# Fitting a nanobody to the helices of a 14-3-3 protein

A surface that mixes exposed hydrophobic side chains with charged ones poses two problems at once: a binder has to cover the greasy parts without stranding the charges away from water or a partner. The helical site on this target, a 14-3-3 domain-containing protein from Bdelloidea, posed both.

Target sequence: MRNQPNSLIANTNDGIGLGINSKKSTFTVEDHIFRARLAEKALRYEDMLVQMRNVLDLKKKLTADERNLLVVAYKNAVTTRRTAIRHLSVYCKKLDEAKLTQICEQYREEIANELWNLCQELLSNT

Starting nanobody (VHH, 112 residues): EVQLVESGGGLVQAGGSLRLSCVASGIDLELLTAAWYRQPPGNERDWVATIVLDRIKYADSVKGRFTVSRDNAKNTLYLQMNSLEPEDTATYYCWDIVNMIWGQGTLVTVSS

Backbone model:
Amino acid sequence: MRNQPNSLIANTNDGIGLGINSKKSTFTVEDHIFRARLAEKALRYEDMLVQMRNVLDLKKKLTADERNLLVVAYKNAVTTRRTAIRHLSVYCKKLDEAKLTQICEQYREEIANELWNLCQELLSNT
Amino acid sequence: EVQLVESGGGLVQAGGSLRLSCVASGIDLELLTAAWYRQPPGNERDWVATIVLDRIKYADSVKGRFTVSRDNAKNTLYLQMNSLEPEDTATYYCWDIVNMIWGQGTLVTVSS
């Protein structure tokens, strides 16, 4: 049951359209770093990246340790997309119905868009 | 383990052309997320181009003169450099975005 049925669909996107829309305006830099470390321990690298983006919003220069966390988050997010594309590239070739092949290739292209955006962001922020 | 080896640098006159190679091992080139960078003598490394799957983006300073391509059979990424200028003098590197690995680079010198 949704309590905002007609909110404007304005995607404020800190990343590649992952639908993460949380702003933790009361968190300090140290709070975001701790949450990023928790996300790393939990193997939740999308969440980790969200926290590190919030750190970038609050300070100009990262320490070496903070930069390493950001790099770890990006590396894992990029690797996930490359793996997904590899699996779909094999799977799409096995389909022998044109419509299913088109759906498969479109989905792979959506992930390729995510990959592109992550790589551009990584290069910009590191 | 991913390894990238650049080659093809040398001395060339202004207005000339040169093709650099980056041979990849330990990764399927089709999935390579890579960039070309260059480091002019005494300066920082500058981004030249990015290639991710079939998408390529160029720095404004090289757009229209440089072209990235790949040969999957040879597992090799290329940088074709045309209309070279003295300002293009640099050591050129290919860079694996994910593994953050540089090669040794290949020196391009453009004489006026």

All structures and binding outcomes here were predicted by computer, and none was tested in an experiment. Numbering runs sequentially along each chain, with no antibody scheme.

At the start, all three binding loops, CDR1, CDR2 and CDR3, touched the target. A script made each variant by editing the best design so far, called the reference, and edits carried forward only when the variant replaced it.

## Thr33 to Tyr and Val52 to Met

Computationally, the binder carrying these edits bound less well than the reference. In CDR1, Thr33 had rested against target Arg82, Leu115 and Cys119. The larger tyrosine kept Cys119, met Trp116 and hydrogen-bonded to Gln120. In CDR2, Met52 traded target Cys119 for Ala112, while its neighbor Leu53 lost its packing. The added bulk may have crowded a snug patch.

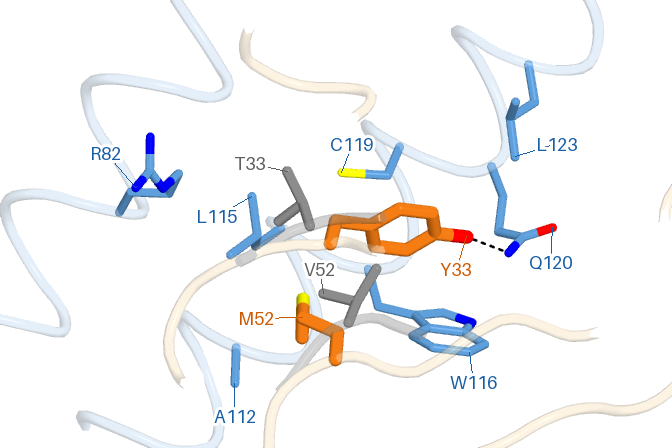
Thr33 to Tyr and Val52 to Met near target Leu115, Trp116, Cys119 and Gln120, with old side chains gray, new ones orange and target residues blue. Here and below, any dashes link polar atoms that lie close in one sampled model; some don't hold up in repeat predictions, and the text doesn't count them.

## Leu32 to Gln, Asp96 to Trp and Asn99 to Asp

These edits left predicted binding essentially unaltered and were not kept. Position 32 in CDR1 made no steady contact either way. In CDR3, Trp96 lost the aspartate's faint touch on target Arg82, and Asp99, like the asparagine, only grazed target Lys75.

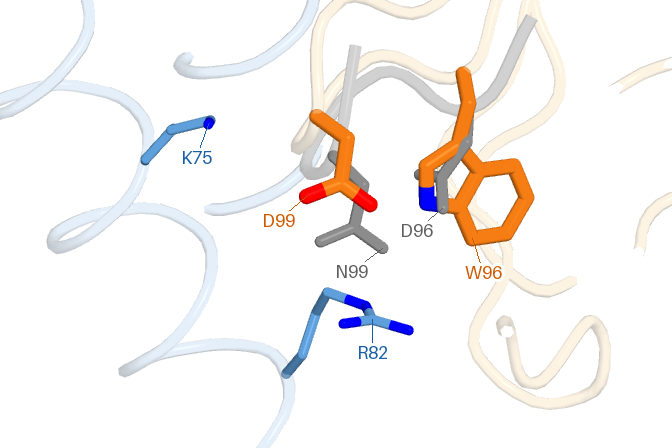
Asn99 to Asp and Asp96 to Trp, with target Lys75 and Arg82.

## Leu53 to Val and Lys57 to Tyr

This CDR2 pair was predicted to make the binder less potent. Leu53 had covered target Ala112 and Leu115, whereas the shorter valine met Ile85. Tyr57 only brushed target Trp116, where the lysine had packed. The whole binder shifted, and a new salt bridge from its Asp54 to target Arg108 apparently could not repay the lost packing.

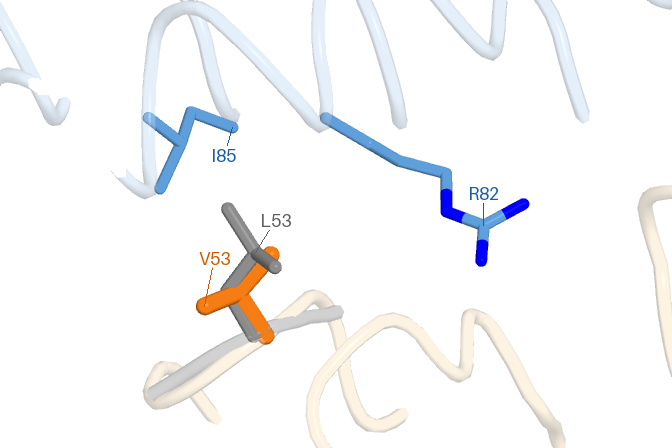
Leu53 to Val near target Arg82 and Ile85, with the old binder laid onto the new pose.

## Leu31 to Val, Arg55 to Met and Asn99 to Tyr

Modelled binding after these edits was worse than the reference's. Arg55 in CDR2 had formed a salt bridge with target Glu109, hydrogen-bonded to Asn113 and leaned on Trp116. Uncharged methionine touched only target Ala112, a plausible source of the loss. Val31 in CDR1 kept target Arg86 and added contacts with Arg82, while Tyr99 stayed peripheral.

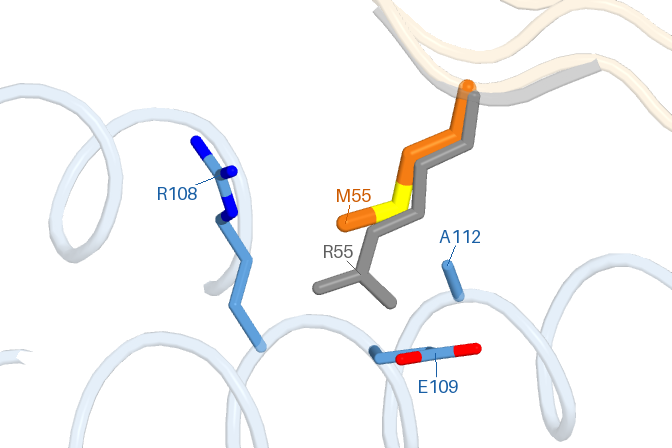
Arg55 to Met near target Arg108, Glu109 and Ala112, with the old binder laid onto the new pose.

## Leu31 to Arg, Leu32 to Trp and Ile97 to Val

In the computation, this variant compared unfavorably with the reference. Leu31 had lain against target Arg86, and arginine brought a like charge to that spot, probably causing repulsion. Trp32 scarcely reached target Arg82. In CDR3, Val97 kept the isoleucine's partners, target Cys119, Leu122 and Leu123, with a smaller side chain to cover them.

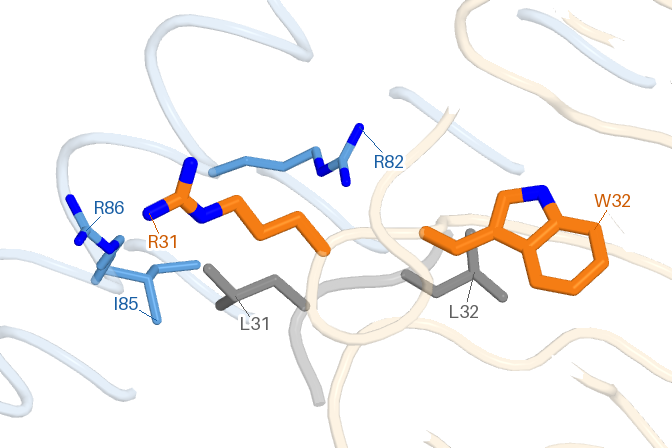
Leu31 to Arg and Leu32 to Trp, with target Arg82, Ile85 and Arg86.

## Arg55 to Tyr and Met100 to Leu

Together, these edits reduced predicted binding. Tyr55 gave up the salt bridge to target Glu109 for packing against Ile85 and Ala112 and a hydrogen bond to Arg108. In CDR3, Leu100 held target Val71 but let go of Leu122. The binder also moved, and its Thr33 lost its packing.

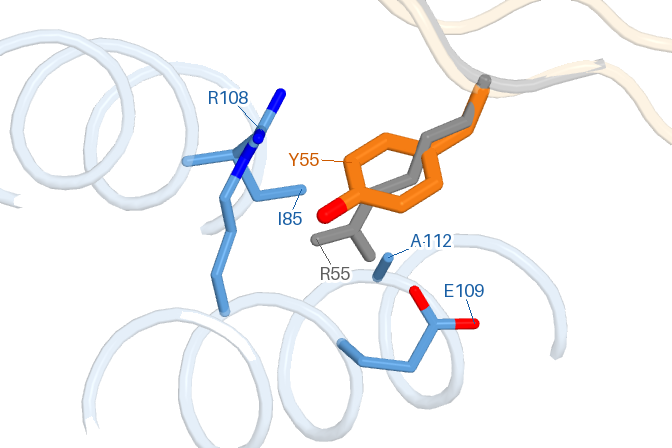
Arg55 to Tyr near target Ile85, Arg108, Glu109 and Ala112, with the old binder laid onto the new pose.

## Leu31 to Lys, Arg55 to Ser and Val98 to Ile

The prediction suggested a less potent binder with these edits. Lys31 made a backbone hydrogen bond with target Arg82 but lost the packing on Arg86. Short, neutral Ser55 lost the links to target Glu109 and Asn113. In CDR3, Ile98 kept target Val78 and exchanged Arg82 for Lys75. Any of these changes could have contributed.

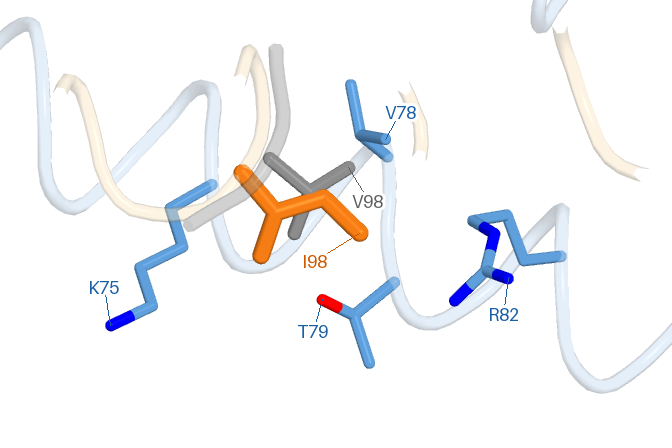
Val98 to Ile, with target Lys75, Val78, Thr79 and Arg82.

## Leu32 to Ala and Asn99 to Asp

Predicted binding after this pair was better, and the variant became the reference. Where the asparagine had only skimmed target Lys75, negatively charged Asp99 formed a salt bridge. Position 32 still made no steady contact. The charge pair is a tempting explanation, but Asp99 had earlier produced neither bridge nor gain alongside other edits, so its value may depend on context.

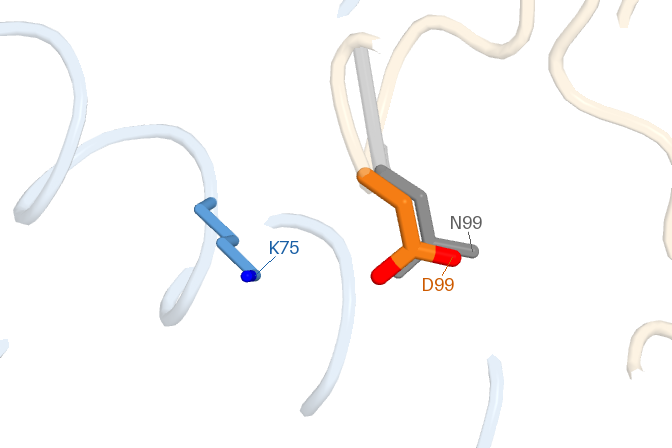
Asn99 to Asp, with target Lys75.

## Val52 to Ala and Leu53 to Ile

Computationally, this variant bound less favorably than the new reference. Val52 had spanned target Leu115, Trp116 and Cys119, but alanine reached only Trp116. Ile53 kept target Leu115 and swapped Ala112 for Ile85. Trimming the valine probably left the hydrophobic patch poorly covered.

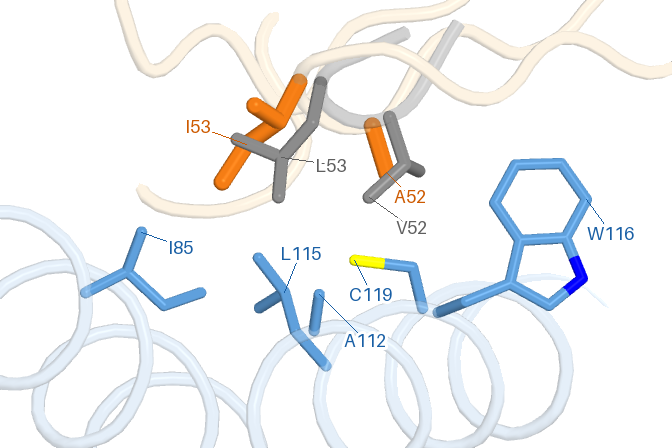
Val52 to Ala and Leu53 to Ile, with target Ile85, Ala112, Leu115, Trp116 and Cys119.

## Ala34 to Leu and Ile56 to Thr

These edits boosted predicted binding and were carried forward. Position 34 in CDR1 had no steady target contact before or after, and position 56 in CDR2 still just grazed target Trp116. The binder's Leu31 gained packing against target Ile85, perhaps through a loop adjustment, but the edited residues' own contacts did not explain the gain.

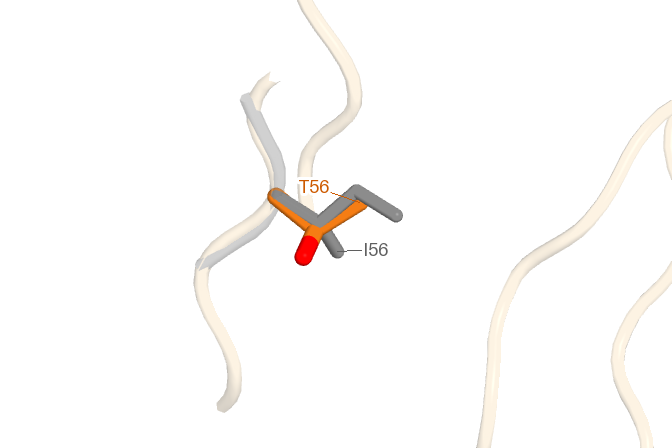
Ile56 to Thr, with no target residue close enough to be drawn.

## Leu31 to Thr and Arg55 to Asn

This pair was predicted to render the binder far less potent. Thr31 made a backbone hydrogen bond with target Arg82 but lost the leucine's packing against Ile85 and Arg86. Asn55 stayed on target Trp116 without the arginine's bonds to Glu109 and Asn113. Two loops thus gave up contacts at once.

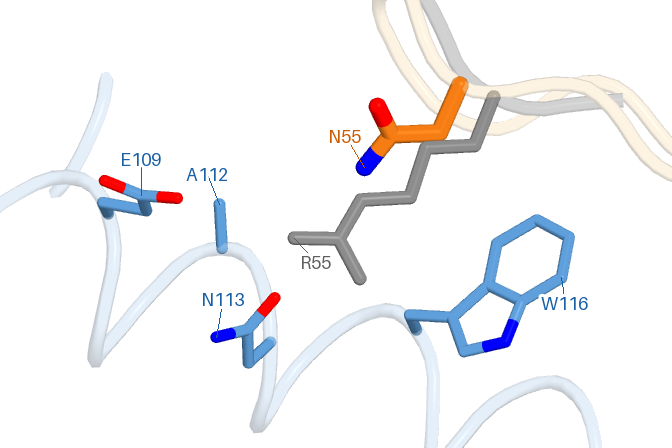
Arg55 to Asn, with target Glu109, Ala112, Asn113 and Trp116.

## Arg55 to Asn, Thr56 to Lys and Met100 to Gln

Modelled binding was on par with that of the reference, which stayed in place. Asn55 again lost the bonds to target Glu109 and Asn113, and Lys56 remained marginal. Gln100 kept target Val71 and added a hydrogen bond to Arg67. Losing Arg55 was therefore tolerable here, possibly because Leu31 remained or because the new bond compensated.

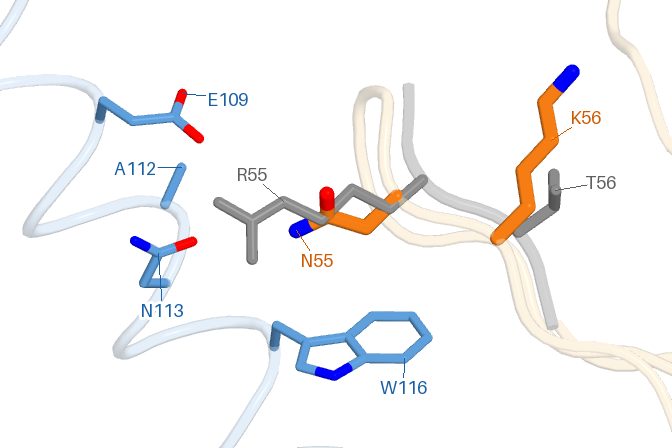
Arg55 to Asn and Thr56 to Lys, with target Glu109, Asn113 and Trp116.

## Arg55 to Tyr and Lys57 to Tyr

In the computation, the double tyrosine variant bound far worse than the reference. Both rings found hydrogen bonds, Tyr55 with target Arg108 and the Glu109 backbone, and Tyr57 with target Asn113 and the Ala112 backbone. However, the salt bridge was gone and the binder shifted, costing its Leu31, Thr33 and Val52 some packing. The new bonds seemed a poor exchange for the original fit.

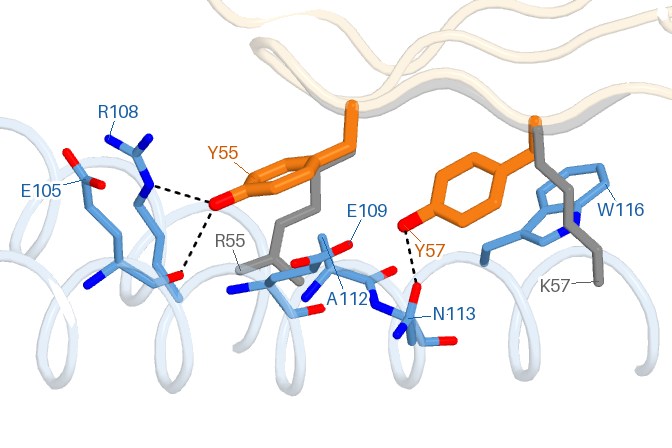
Arg55 to Tyr and Lys57 to Tyr near target Arg108, Glu109, Asn113 and Trp116, with the old binder laid onto the new pose.

## Thr56 to Arg, Ile97 to Leu and Val98 to Pro

These edits did not appreciably alter predicted binding and were dropped. Arg56, like the threonine, hardly touched target Trp116. Leu97 kept target Cys119 and Leu123 but lost Leu122, while Pro98 kept target Val78 and added Lys75. Losses and gains in packing may have balanced.

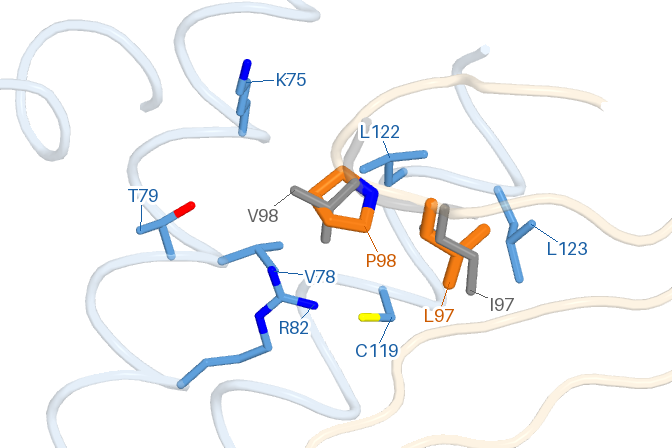
Val98 to Pro and Ile97 to Leu, with target Lys75, Val78, Cys119, Leu122 and Leu123.

## Leu31 to Asn, Arg55 to Asn and Thr56 to Phe

The prediction pointed to a far less potent binder. Asn31 traded packing against target Ile85 and Arg86 for a backbone hydrogen bond with Arg82. Asn55 lost the arginine's contacts, Phe56 found no steady partner, and the binder changed position. As before, making position 31 small and polar while removing Arg55 appeared especially costly.

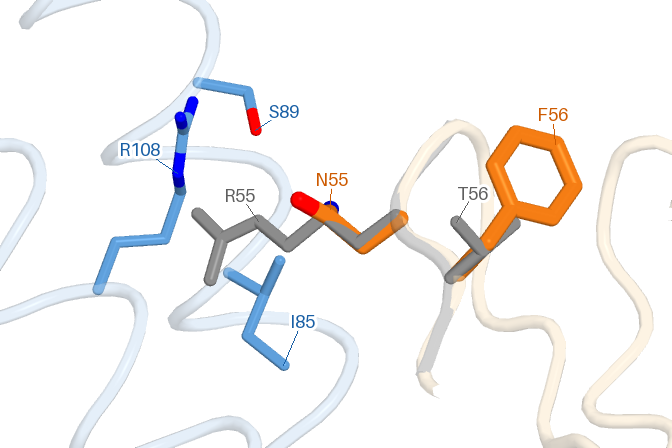
Arg55 to Asn and Thr56 to Phe near target Ile85, Ser89 and Arg108, with the old binder laid onto the new pose.

## Asp28 to Glu, Leu29 to Phe and Met100 to Arg

Predicted binding after these edits was better, making this the reference. In CDR1, Glu28 preserved the aspartate's salt bridge with target Arg86 and, being a carbon longer, also packed against it. Position 29 remained without steady contact. Arg100 retained target Val71 and added a hydrogen bond to Thr126. Glu28 and Arg100 each extended an existing fit, though neither was tested alone.

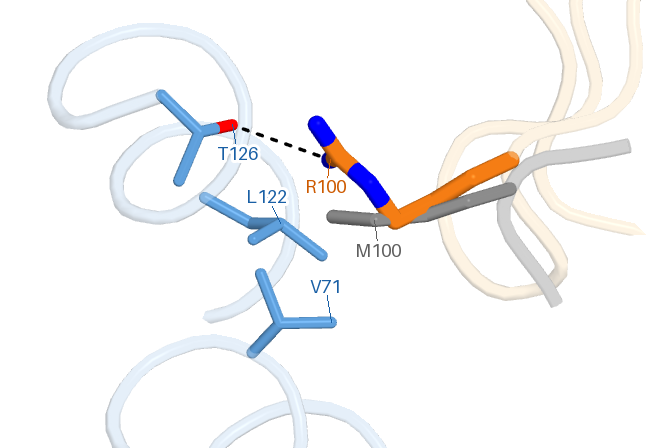
Met100 to Arg, with target Val71, Leu122 and Thr126.

## Thr50 to Met, Leu53 to Lys and Val98 to Phe

Computationally, this variant compared unfavorably with the reference. Met50 in CDR2 spread from target Trp116 onto Cys119, Gln120 and Leu123, and Phe98 added target Tyr74 and Leu122. But charged Lys53 lost target Leu115, and the binder's Leu31, Ile97 and Arg100 each gave up an interaction. The larger side chains may have gained their contacts at other residues' expense.

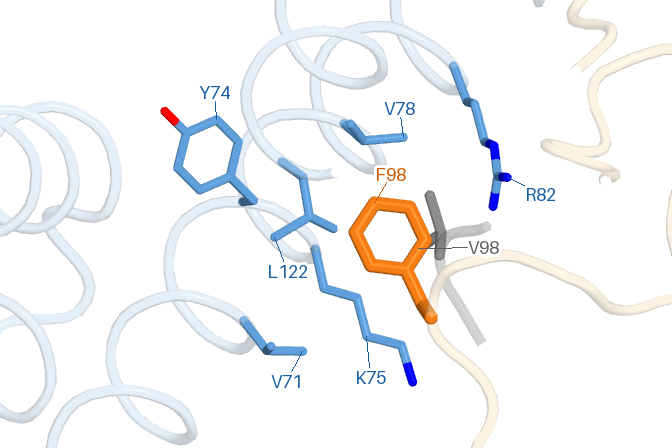
Val98 to Phe, with target Tyr74, Lys75, Val78 and Leu122.

## Thr50 to Ile and Val52 to Lys

This pair sharply reduced predicted binding. No reliable arrangement of the complex emerged, so the new contacts were unknown. Thr50 had touched target Trp116, and Val52 had nestled among target Leu115, Trp116 and Cys119, where burying a lysine's charge would probably be expensive.

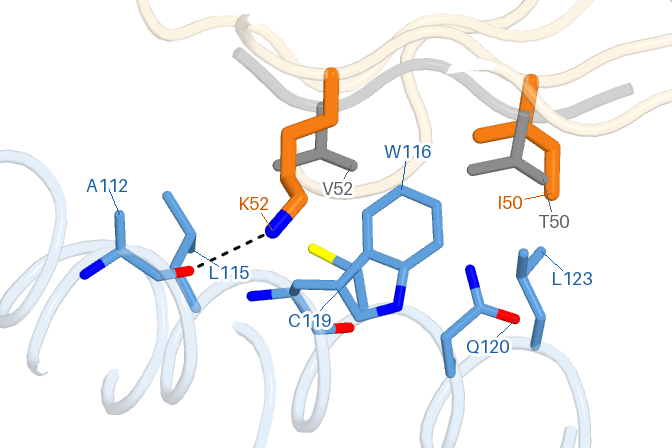
Val52 to Lys and Thr50 to Ile, with target Leu115, Trp116, Cys119 and Leu123.

## Ile97 to Val and Asp99 to Ser

These CDR3 edits were predicted to leave the binder far less potent. Val97 kept target Leu122 and Leu123 but lost Cys119. Asp99 had only a glancing contact with target Lys75 in this reference, and serine had no steady one. Thinner packing and the missing charge may both have mattered, although such modest contact changes did not fully explain so large a drop.

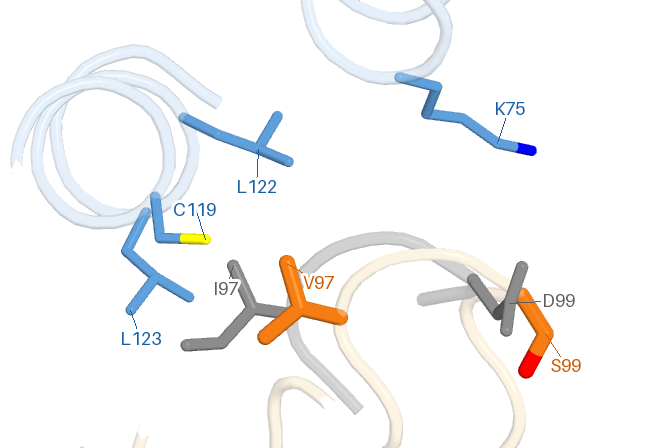
Ile97 to Val and Asp99 to Ser, with target Lys75, Cys119, Leu122 and Leu123.

## The resulting design

The best design came from Asp28 to Glu, Leu29 to Phe and Met100 to Arg, added to the earlier Leu32 to Ala, Asn99 to Asp, Ala34 to Leu and Ile56 to Thr. Its predicted binding was far better than the starting nanobody's, and its interface was modelled with confidence.

Final sequence: EVQLVESGGGLVQAGGSLRLSCVASGIEFELATLAWYRQPPGNERDWVATIVLDRTKYADSVKGRFTVSRDNAKNTLYLQMNSLEPEDTATYYCWDIVDRIWGQGTLVTVSS

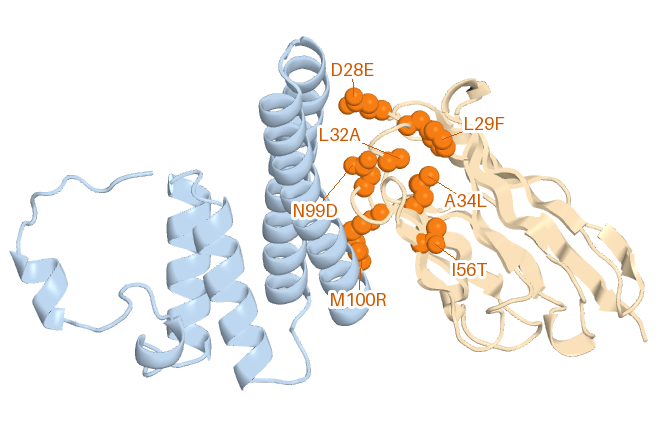
The whole final complex, with the target pale blue, the binder pale orange and side chains that differ from the start as orange spheres.

## What this target wants from a binder

The predictions favored a center of medium-sized aliphatic side chains, with the binder's Val52, Leu53 and Ile97 covering target Ala112, Leu115, Trp116, Cys119, Leu122 and Leu123. Small threonines at binder positions 33 and 50 and the long chain of Lys57 completed that cover. Leucine at 31 suited target Ile85 and Arg86, and a compact residue at 98 suited target Val78.

Around this center, they favored long, charged side chains able both to pack and to make polar bonds: Glu28 with target Arg86, Arg55 with target Glu109, and Arg100 with target Val71 and Thr126. Asp99 near target Lys75 may help, although its salt bridge did not persist.

The predictions argued against shrinking, enlarging or charging Val52, replacing Leu31 or Leu53, shortening Ile97 to valine, and placing tyrosine at 55 or 57, which always accompanied a shifted binder. Because the edits came in groups, each preference remains an inference. In general, new contacts accompanied better predicted binding only when the existing packing survived.